# Mutating a nanobody against ribosomal protein uL23

The nanobody covered a mixed surface on uL23, a protein of the large ribosomal subunit. A strand near the target's N-terminus, the end of a helix and a loop near the C-terminus together presented hydrophobic side chains among arginines and glutamates.

Target sequence: MNPRNVVIRPVVSEKSYALLAAGKYTFRVHDRAHKTQIRQAVEEIFGVRVLAVRTMNVKPKPKRRGHTSGHRRKWKKAVVQLHPDDSIELFEGQEA

Starting nanobody: EVQLVESGGGLVQAGGSLRLSCVASGISVKNHILAWYRQPPGNERDWVATILLSGTNYADSVKGRFTVSRDNAKNTLYLQMNSLEPEDTATYYCWDLFNNIWGQGTLVTVSS

Predicted structure:
């Protein structure tokens, strides 16, 4: 695992978008990333203060039609709570 | 298709300056969060700088020496590197956050 690449991309969904109002940002992260690595990466890359990180493993749920089963293991999601005075302006196409 | 192409690398003496370019296609650099990373020989990629929609952020090791900027007319991201040190020797890559797309890199060698 390359610890420098712990943040892969933003997670864009109705749920993750709603969390923005509470100052919570959702990212797909490398599956071997730890909370401390995620905190450090987000603070450094975006220049923000991180108060908390929650991680969860998410199982892929491929559709039966056109099933491609190569990488069916779980991926890791992180919900990052920023300081109330900080924000990240993430979106160009919000409906990704 | 989104594509990023770095250029401007080369050999430079310590204390010198270089400007790297990252030409984008398939996106507008004006509206994307972009970053520079570097990979020193035999090491993993390290974050260098991020240009946000409304600001910039730099790794401590390059603050005051490196400046990231956009040229919207040329759809290009720049990295101005001043006061170069041998420790800055690396392949430099640009990165687009939203699409998670990397360029192929440009080599910078700083000789003492």

All structures and changes in binding were computed, and none was measured. Residues are numbered sequentially along each chain, not by an antibody scheme. Each step mutated the parent, meaning the best binder up to that point.

## Step 1: L53P and F98T

Binder L53, in CDR2, lay against target E89, and F98, in CDR3, against target V12. The predicted outcome of L53P with F98T for engagement of the target was a loss. The variant could not be placed reliably, and the parent stayed. Proline may have strained CDR2, or threonine offered too little surface.

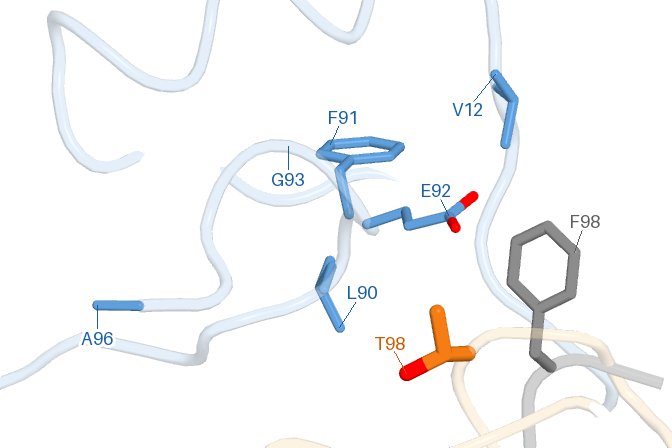
F98T near target V12, L90 and F91, with the old side chain gray, the new one orange and target residues blue. The close-ups each come from a single predicted structure, whose polar contacts are dashed; the text follows the consensus of the predictions, so the two can differ.

## Step 2: L52R and S54D

In CDR2, L52 rested on target F46, while S54 had no lasting contact. Under L52R and S54D, the computed affinity moved downward, and both were dropped. The binding geometry was uncertain, but putting a charge against a phenylalanine ring plausibly spoiled a hydrophobic contact.

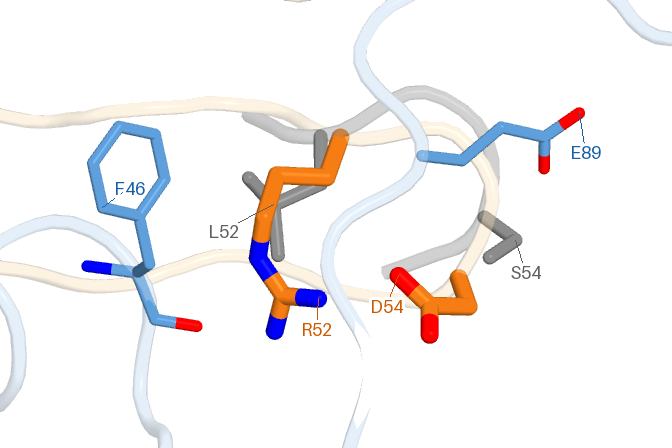
L52R and S54D with target F46 and E89.

## Step 3: L53G and S54M

Binder L53 leaned on target E89, and its neighbor S54 had no regular partner. The modelled grip of the L53G and S54M variant loosened, so the parent remained. No dependable complex emerged. Glycine removed the leucine side chain and may also have made CDR2 too flexible.

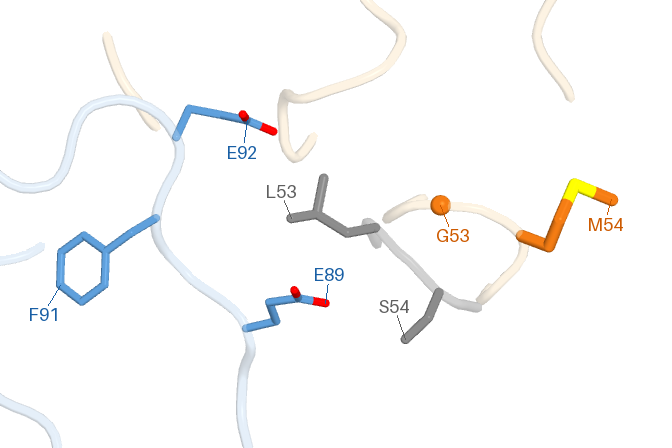
L53G and S54M laid onto the parent's pose, near target E89, F91 and E92.

## Step 4: N57Y and N100V

N57, in CDR2, hydrogen-bonded to the backbone of target E44, and N100, in CDR3, touched target I8. Put simply, N57Y with N100V was predicted to make the binder stick less tightly. Its placement was unresolved, and it was set aside. Tyrosine may have been too long to reproduce asparagine's bond, though valine could also have contributed.

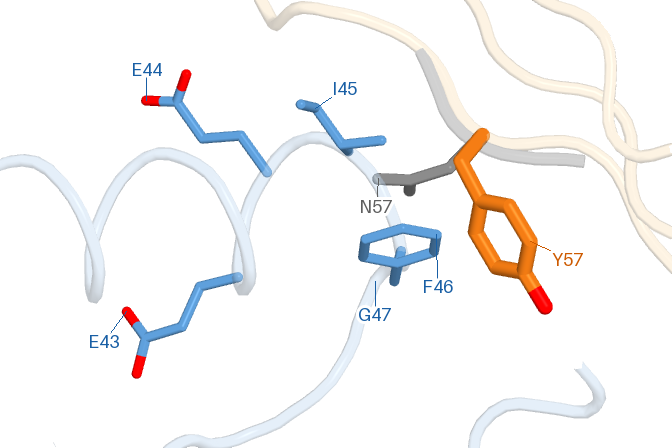
N57Y overlaid on the parent's pose, beside target E44, I45 and F46.

## Step 5: L97P and N100L

In CDR3, L97 sat against target P10 and F46, and N100 against target I8. In this model, L97P with N100L appeared to leave the nanobody worse at binding, and neither was kept. The new contacts could not be trusted. Proline may have distorted the loop where it bridged the target's strand and helix.

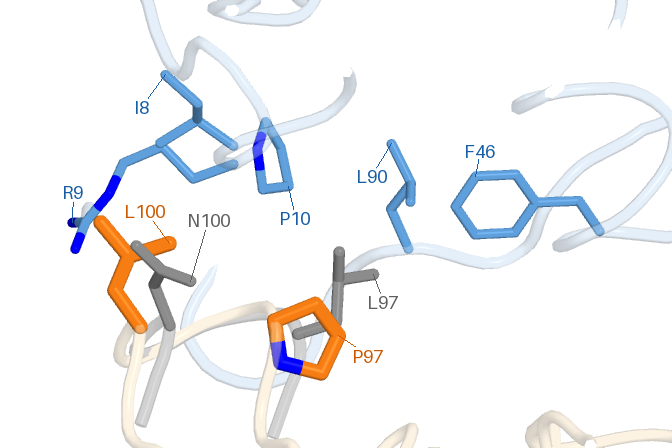
L97P and N100L on the parent's pose, with target I8, P10 and F46.

## Step 6: N100G

Binder N100, which contacted target I8, was mutated alone. The computed outcome of N100G for target engagement was an improvement, and this variant became the parent. G100 only grazed target I8 and R9, so added contact did not explain the gain. Glycine may have relieved crowding or allowed a more favorable backbone turn.

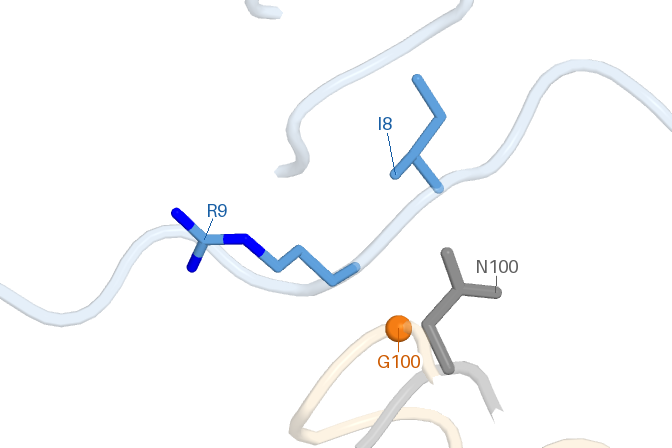
N100G beside target I8 and R9.

## Step 7: S54H and L97F

In this parent, S54 brushed target E89, and L97 met target P10 and F46. Under S54H and L97F, the predicted affinity moved upward, and both were carried forward.

H54 still only skimmed target E89, but F97 reached target R9, F27 and L90 as well as P10 and F46. The binder's framework E44 also gained contact with target N2. The larger ring probably filled a hydrophobic patch that leucine had only partly covered, although this step did not separate the two mutations.

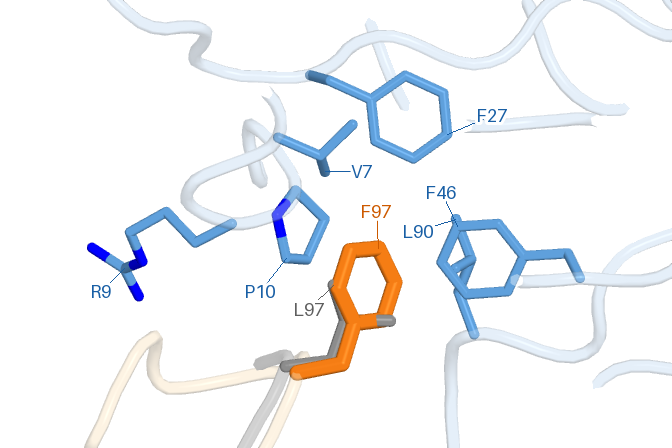
L97F among target R9, P10, F27, F46 and L90.

## Step 8: T50I and F98N

T50, in CDR2, touched target I45 and hydrogen-bonded to its backbone. Binder F98 lay on target V12 and F91, with its own backbone bonded to target R9. The modelled grip of the T50I and F98N variant tightened, making it the parent.

I50 gave up the hydrogen bond and nestled against target I45 and F46, while N98 exchanged phenylalanine's contacts for a hydrogen bond to the backbone of target L90. Elsewhere in the binder, I33 shifted from target F46 to L90, L53 gained target F91, F97 gained target I8, and E44 left target M1 and N2. Isoleucine plausibly suited the nonpolar helix end, and asparagine the loop's available backbone, but neither could be credited alone.

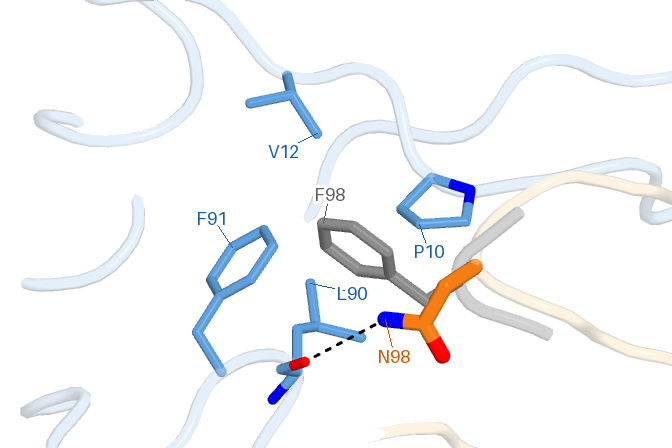
F98N with target P10, V12, L90 and F91.

## Step 9: G100R

Binder G100 made only glancing contact with target I8 and R9. Put simply, G100R was predicted to make the binder stick far less tightly, and glycine stayed. No reliable arrangement was found. A long, positive side chain probably crowded this spot and may have repelled target R9.

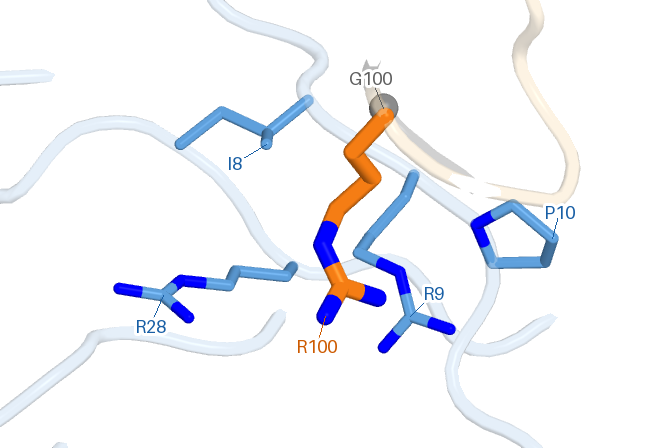
G100R superposed on the parent's pose, near target I8, R9, P10 and R28.

## Step 10: H54K and F97L

Binder H54 now hydrogen-bonded to target E89, and F97 covered target V7, I8, R9, P10, F27 and F46. In this model, H54K with F97L appeared to leave the nanobody worse at binding. K54 scarcely reached target E89, and L97 kept only target P10 and F46, though binder E44 regained target N2. Lost packing and the lost bond could both have mattered. The parent was retained.

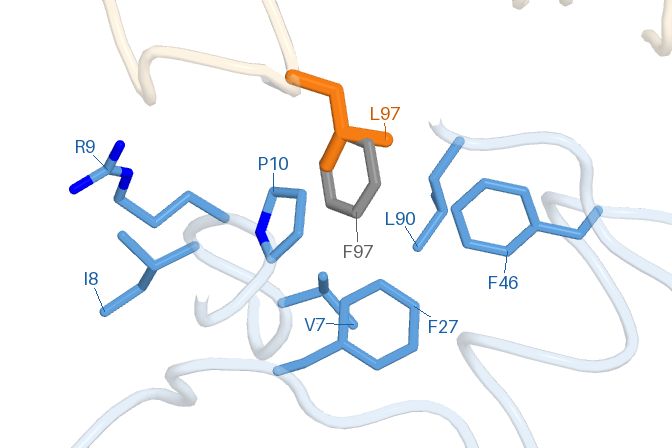
F97L with target V7, I8, R9, P10, F27 and F46.

## Step 11: N98A and N99I

In CDR3, N98 bonded to the backbone of target L90, and N99 lightly touched target R9. The predicted outcome of N98A with N99I for engagement was a large loss, and the pair was discarded. The complex was too uncertain to read. Alanine's side chain cannot form a hydrogen bond, a plausible cause, although the isoleucine may have shared the blame.

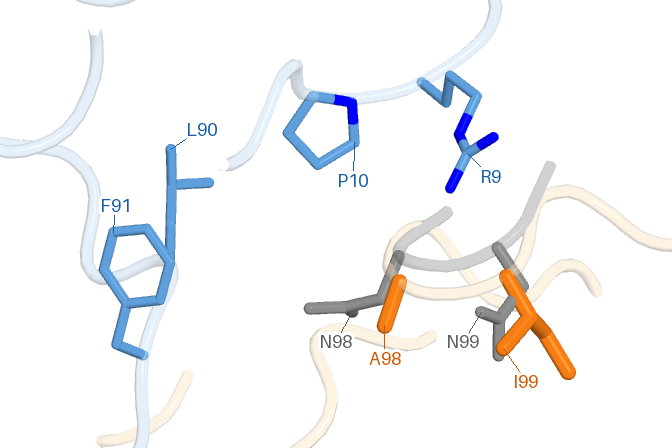
N98A and N99I near target R9, P10, L90 and F91.

## Step 12: H54R and F97L

Binder H54 held its hydrogen bond to target E89, while F97 spanned target V7 through P10, F27 and F46. Under H54R and F97L, the computed affinity moved downward, leaving the parent in place. R54 formed a salt bridge with target E89, but L97 reached only target P10 and F46. The new charge pair apparently could not make up for the missing ring.

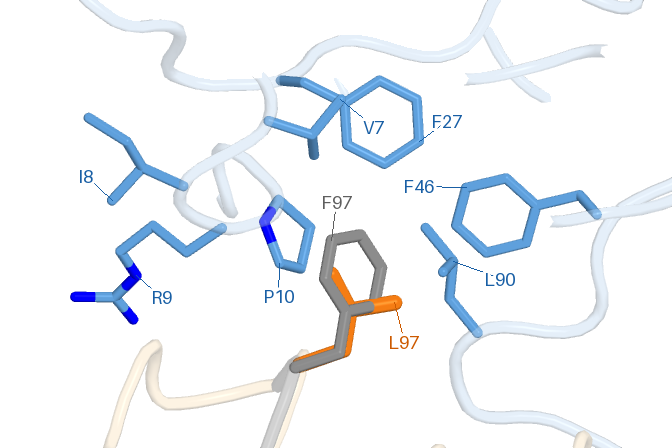
F97L against target P10, F27, F46 and their neighbors.

## Step 13: S28D and W95L

S28, in CDR1, had no persistent contact, and W95, at the base of CDR3, just reached target V7 and I8. The predicted grip of the S28D and W95L variant tightened, and it became the parent. Neither D28 nor L95 touched the target consistently, though binder E44 regained target N2. The contacts did not explain the gain, which may have come indirectly from how the loops settled.

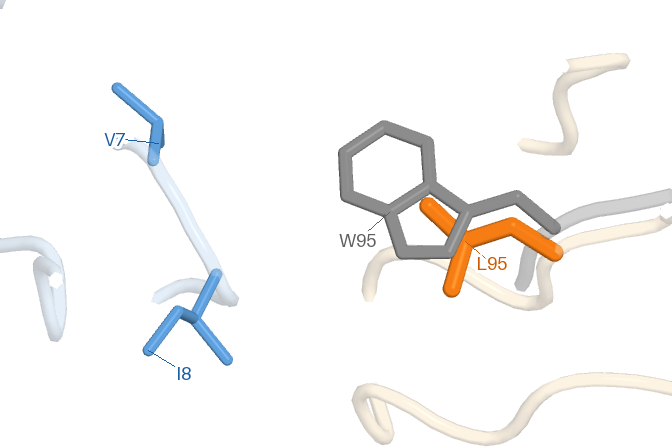
W95L beside target V7 and I8.

## Step 14: N31D and G100D

N31, in CDR1, brushed target E92, and binder G100 grazed target I8 and R9. Put simply, N31D with G100D made the modelled binder stick far less tightly, and both were rejected. D31 sat near the likewise negative target E92, suggesting repulsion. D100 pressed against target I8 and R9, and binder E44 lost target N2.

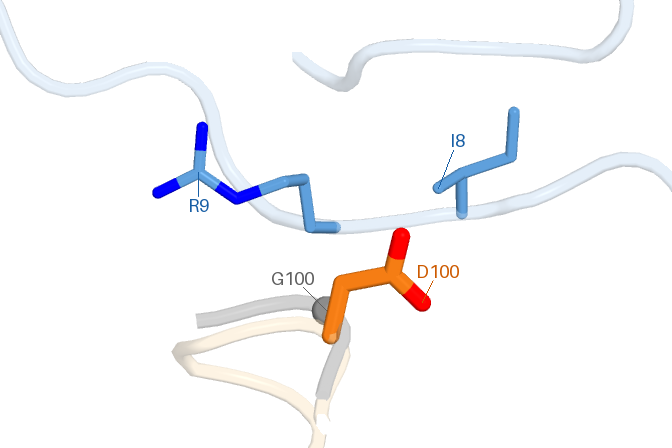
G100D with target I8 and R9.

## Step 15: N31Q and N57M

Binder N31 was in marginal contact with target E92, while N57 hydrogen-bonded to the backbone of target E44 and I45. In this model, N31Q with N57M appeared to leave the nanobody much worse at binding, so the parent stood. The variant had no well-defined position. Methionine lacks the amide that held the helix end, a likely cost, though N31Q was not tested separately.

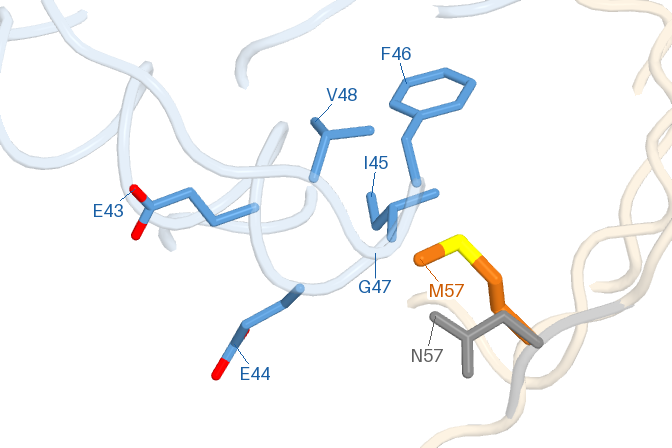
N57M laid onto the parent's pose, near target E44, I45, F46 and G47.

## Step 16: F97L

Binder F97, lying across target V7 through P10, F27 and F46, was now mutated alone. The computed outcome of F97L for engagement was a large loss, and phenylalanine was kept. L97 retained only target F46, and binder E44 lost target N2. This isolated the value of the ring: leucine is also hydrophobic, but seemed too small to span the patch.

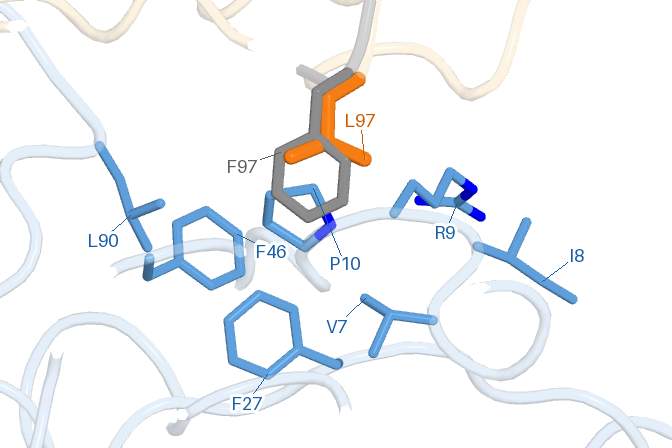
F97L amid target V7, I8, R9, P10, F27, F46 and L90.

## Step 17: G100D

Binder G100, at the fringe of target I8 and R9, was the only residue changed. Under G100D, the predicted affinity moved downward, and the parent stayed. D100 lay against both residues, and the backbone of binder N98 gained a hydrogen bond to target R9, so the loss came despite added contacts. Glycine's small size or flexibility probably mattered more than charge. The steeper drop in step 14 suggested that N31D had carried its own cost.

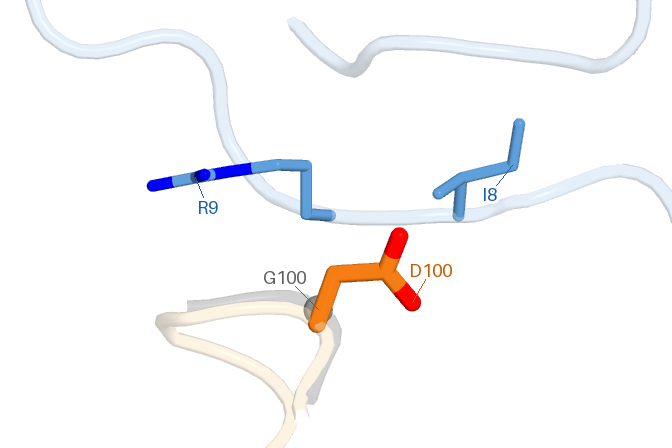
G100D next to target I8 and R9.

## Step 18: N57G and F97Y

Binder N57 bonded to the backbone of target E44 and I45, and F97 occupied the patch around target P10, F27 and F46. The modelled grip of the N57G and F97Y variant loosened sharply, and it was not kept. Its contacts could not be assigned with confidence. Glycine removed the bonding amide, and tyrosine may have pushed a hydroxyl into nonpolar surroundings; either could have been responsible.

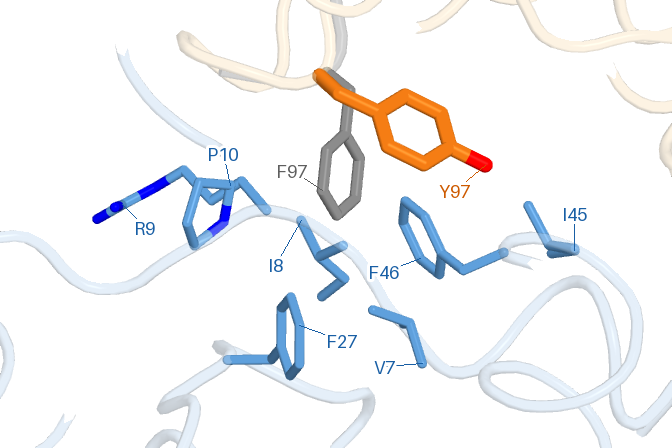
F97Y overlaid on the parent's pose, with target P10, F27, I45 and F46.

## The final design

The best design came from step 13 and carried S28D, T50I, S54H, W95L, L97F, F98N and N100G. Its predicted binding was far better than that of the starting nanobody, and its interface was modelled with confidence.

Final sequence: EVQLVESGGGLVQAGGSLRLSCVASGIDVKNHILAWYRQPPGNERDWVAIILLHGTNYADSVKGRFTVSRDNAKNTLYLQMNSLEPEDTATYYCLDFNNGIWGQGTLVTVSS

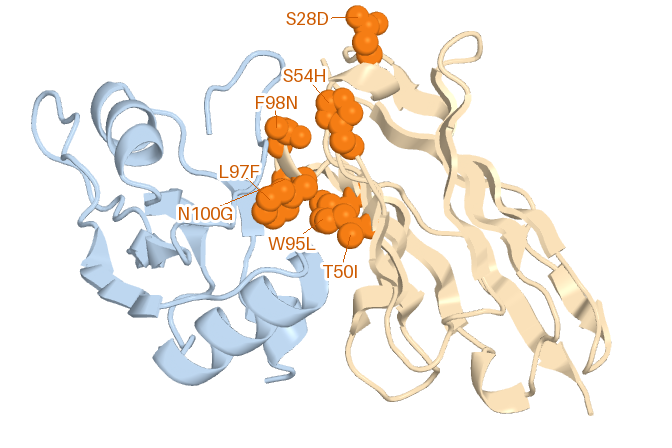
The whole final complex, with the target pale blue, the binder pale orange and the side chains that differ from the start as orange spheres.

## What this target wants from a binder

The predictions favored a hydrophobic center. Phenylalanine at binder position 97 spanned target V7 through P10, F27 and F46. Binder W47, I50 and L52 together covered target I45 and F46, while binder I33 and L53 met the target loop from E89 to F91.

Around that center, the favored designs used polar side chains: binder N57 for the backbone of target E44 and I45, N98 for the backbone of target L90, and H54 for target E89. These preferences rested on paired mutations and were less certain. The unmutated framework added contacts near the target's N-terminus, including a salt bridge from binder D46 to target R4.

Glycine was preferred at binder position 100, over asparagine, aspartate and especially arginine. The predictions also argued against shrinking binder F97 and, more tentatively, against proline at 53 or 97, a charge at 52, an acid at 31 near target E92, and losing the amides at 57 or 98.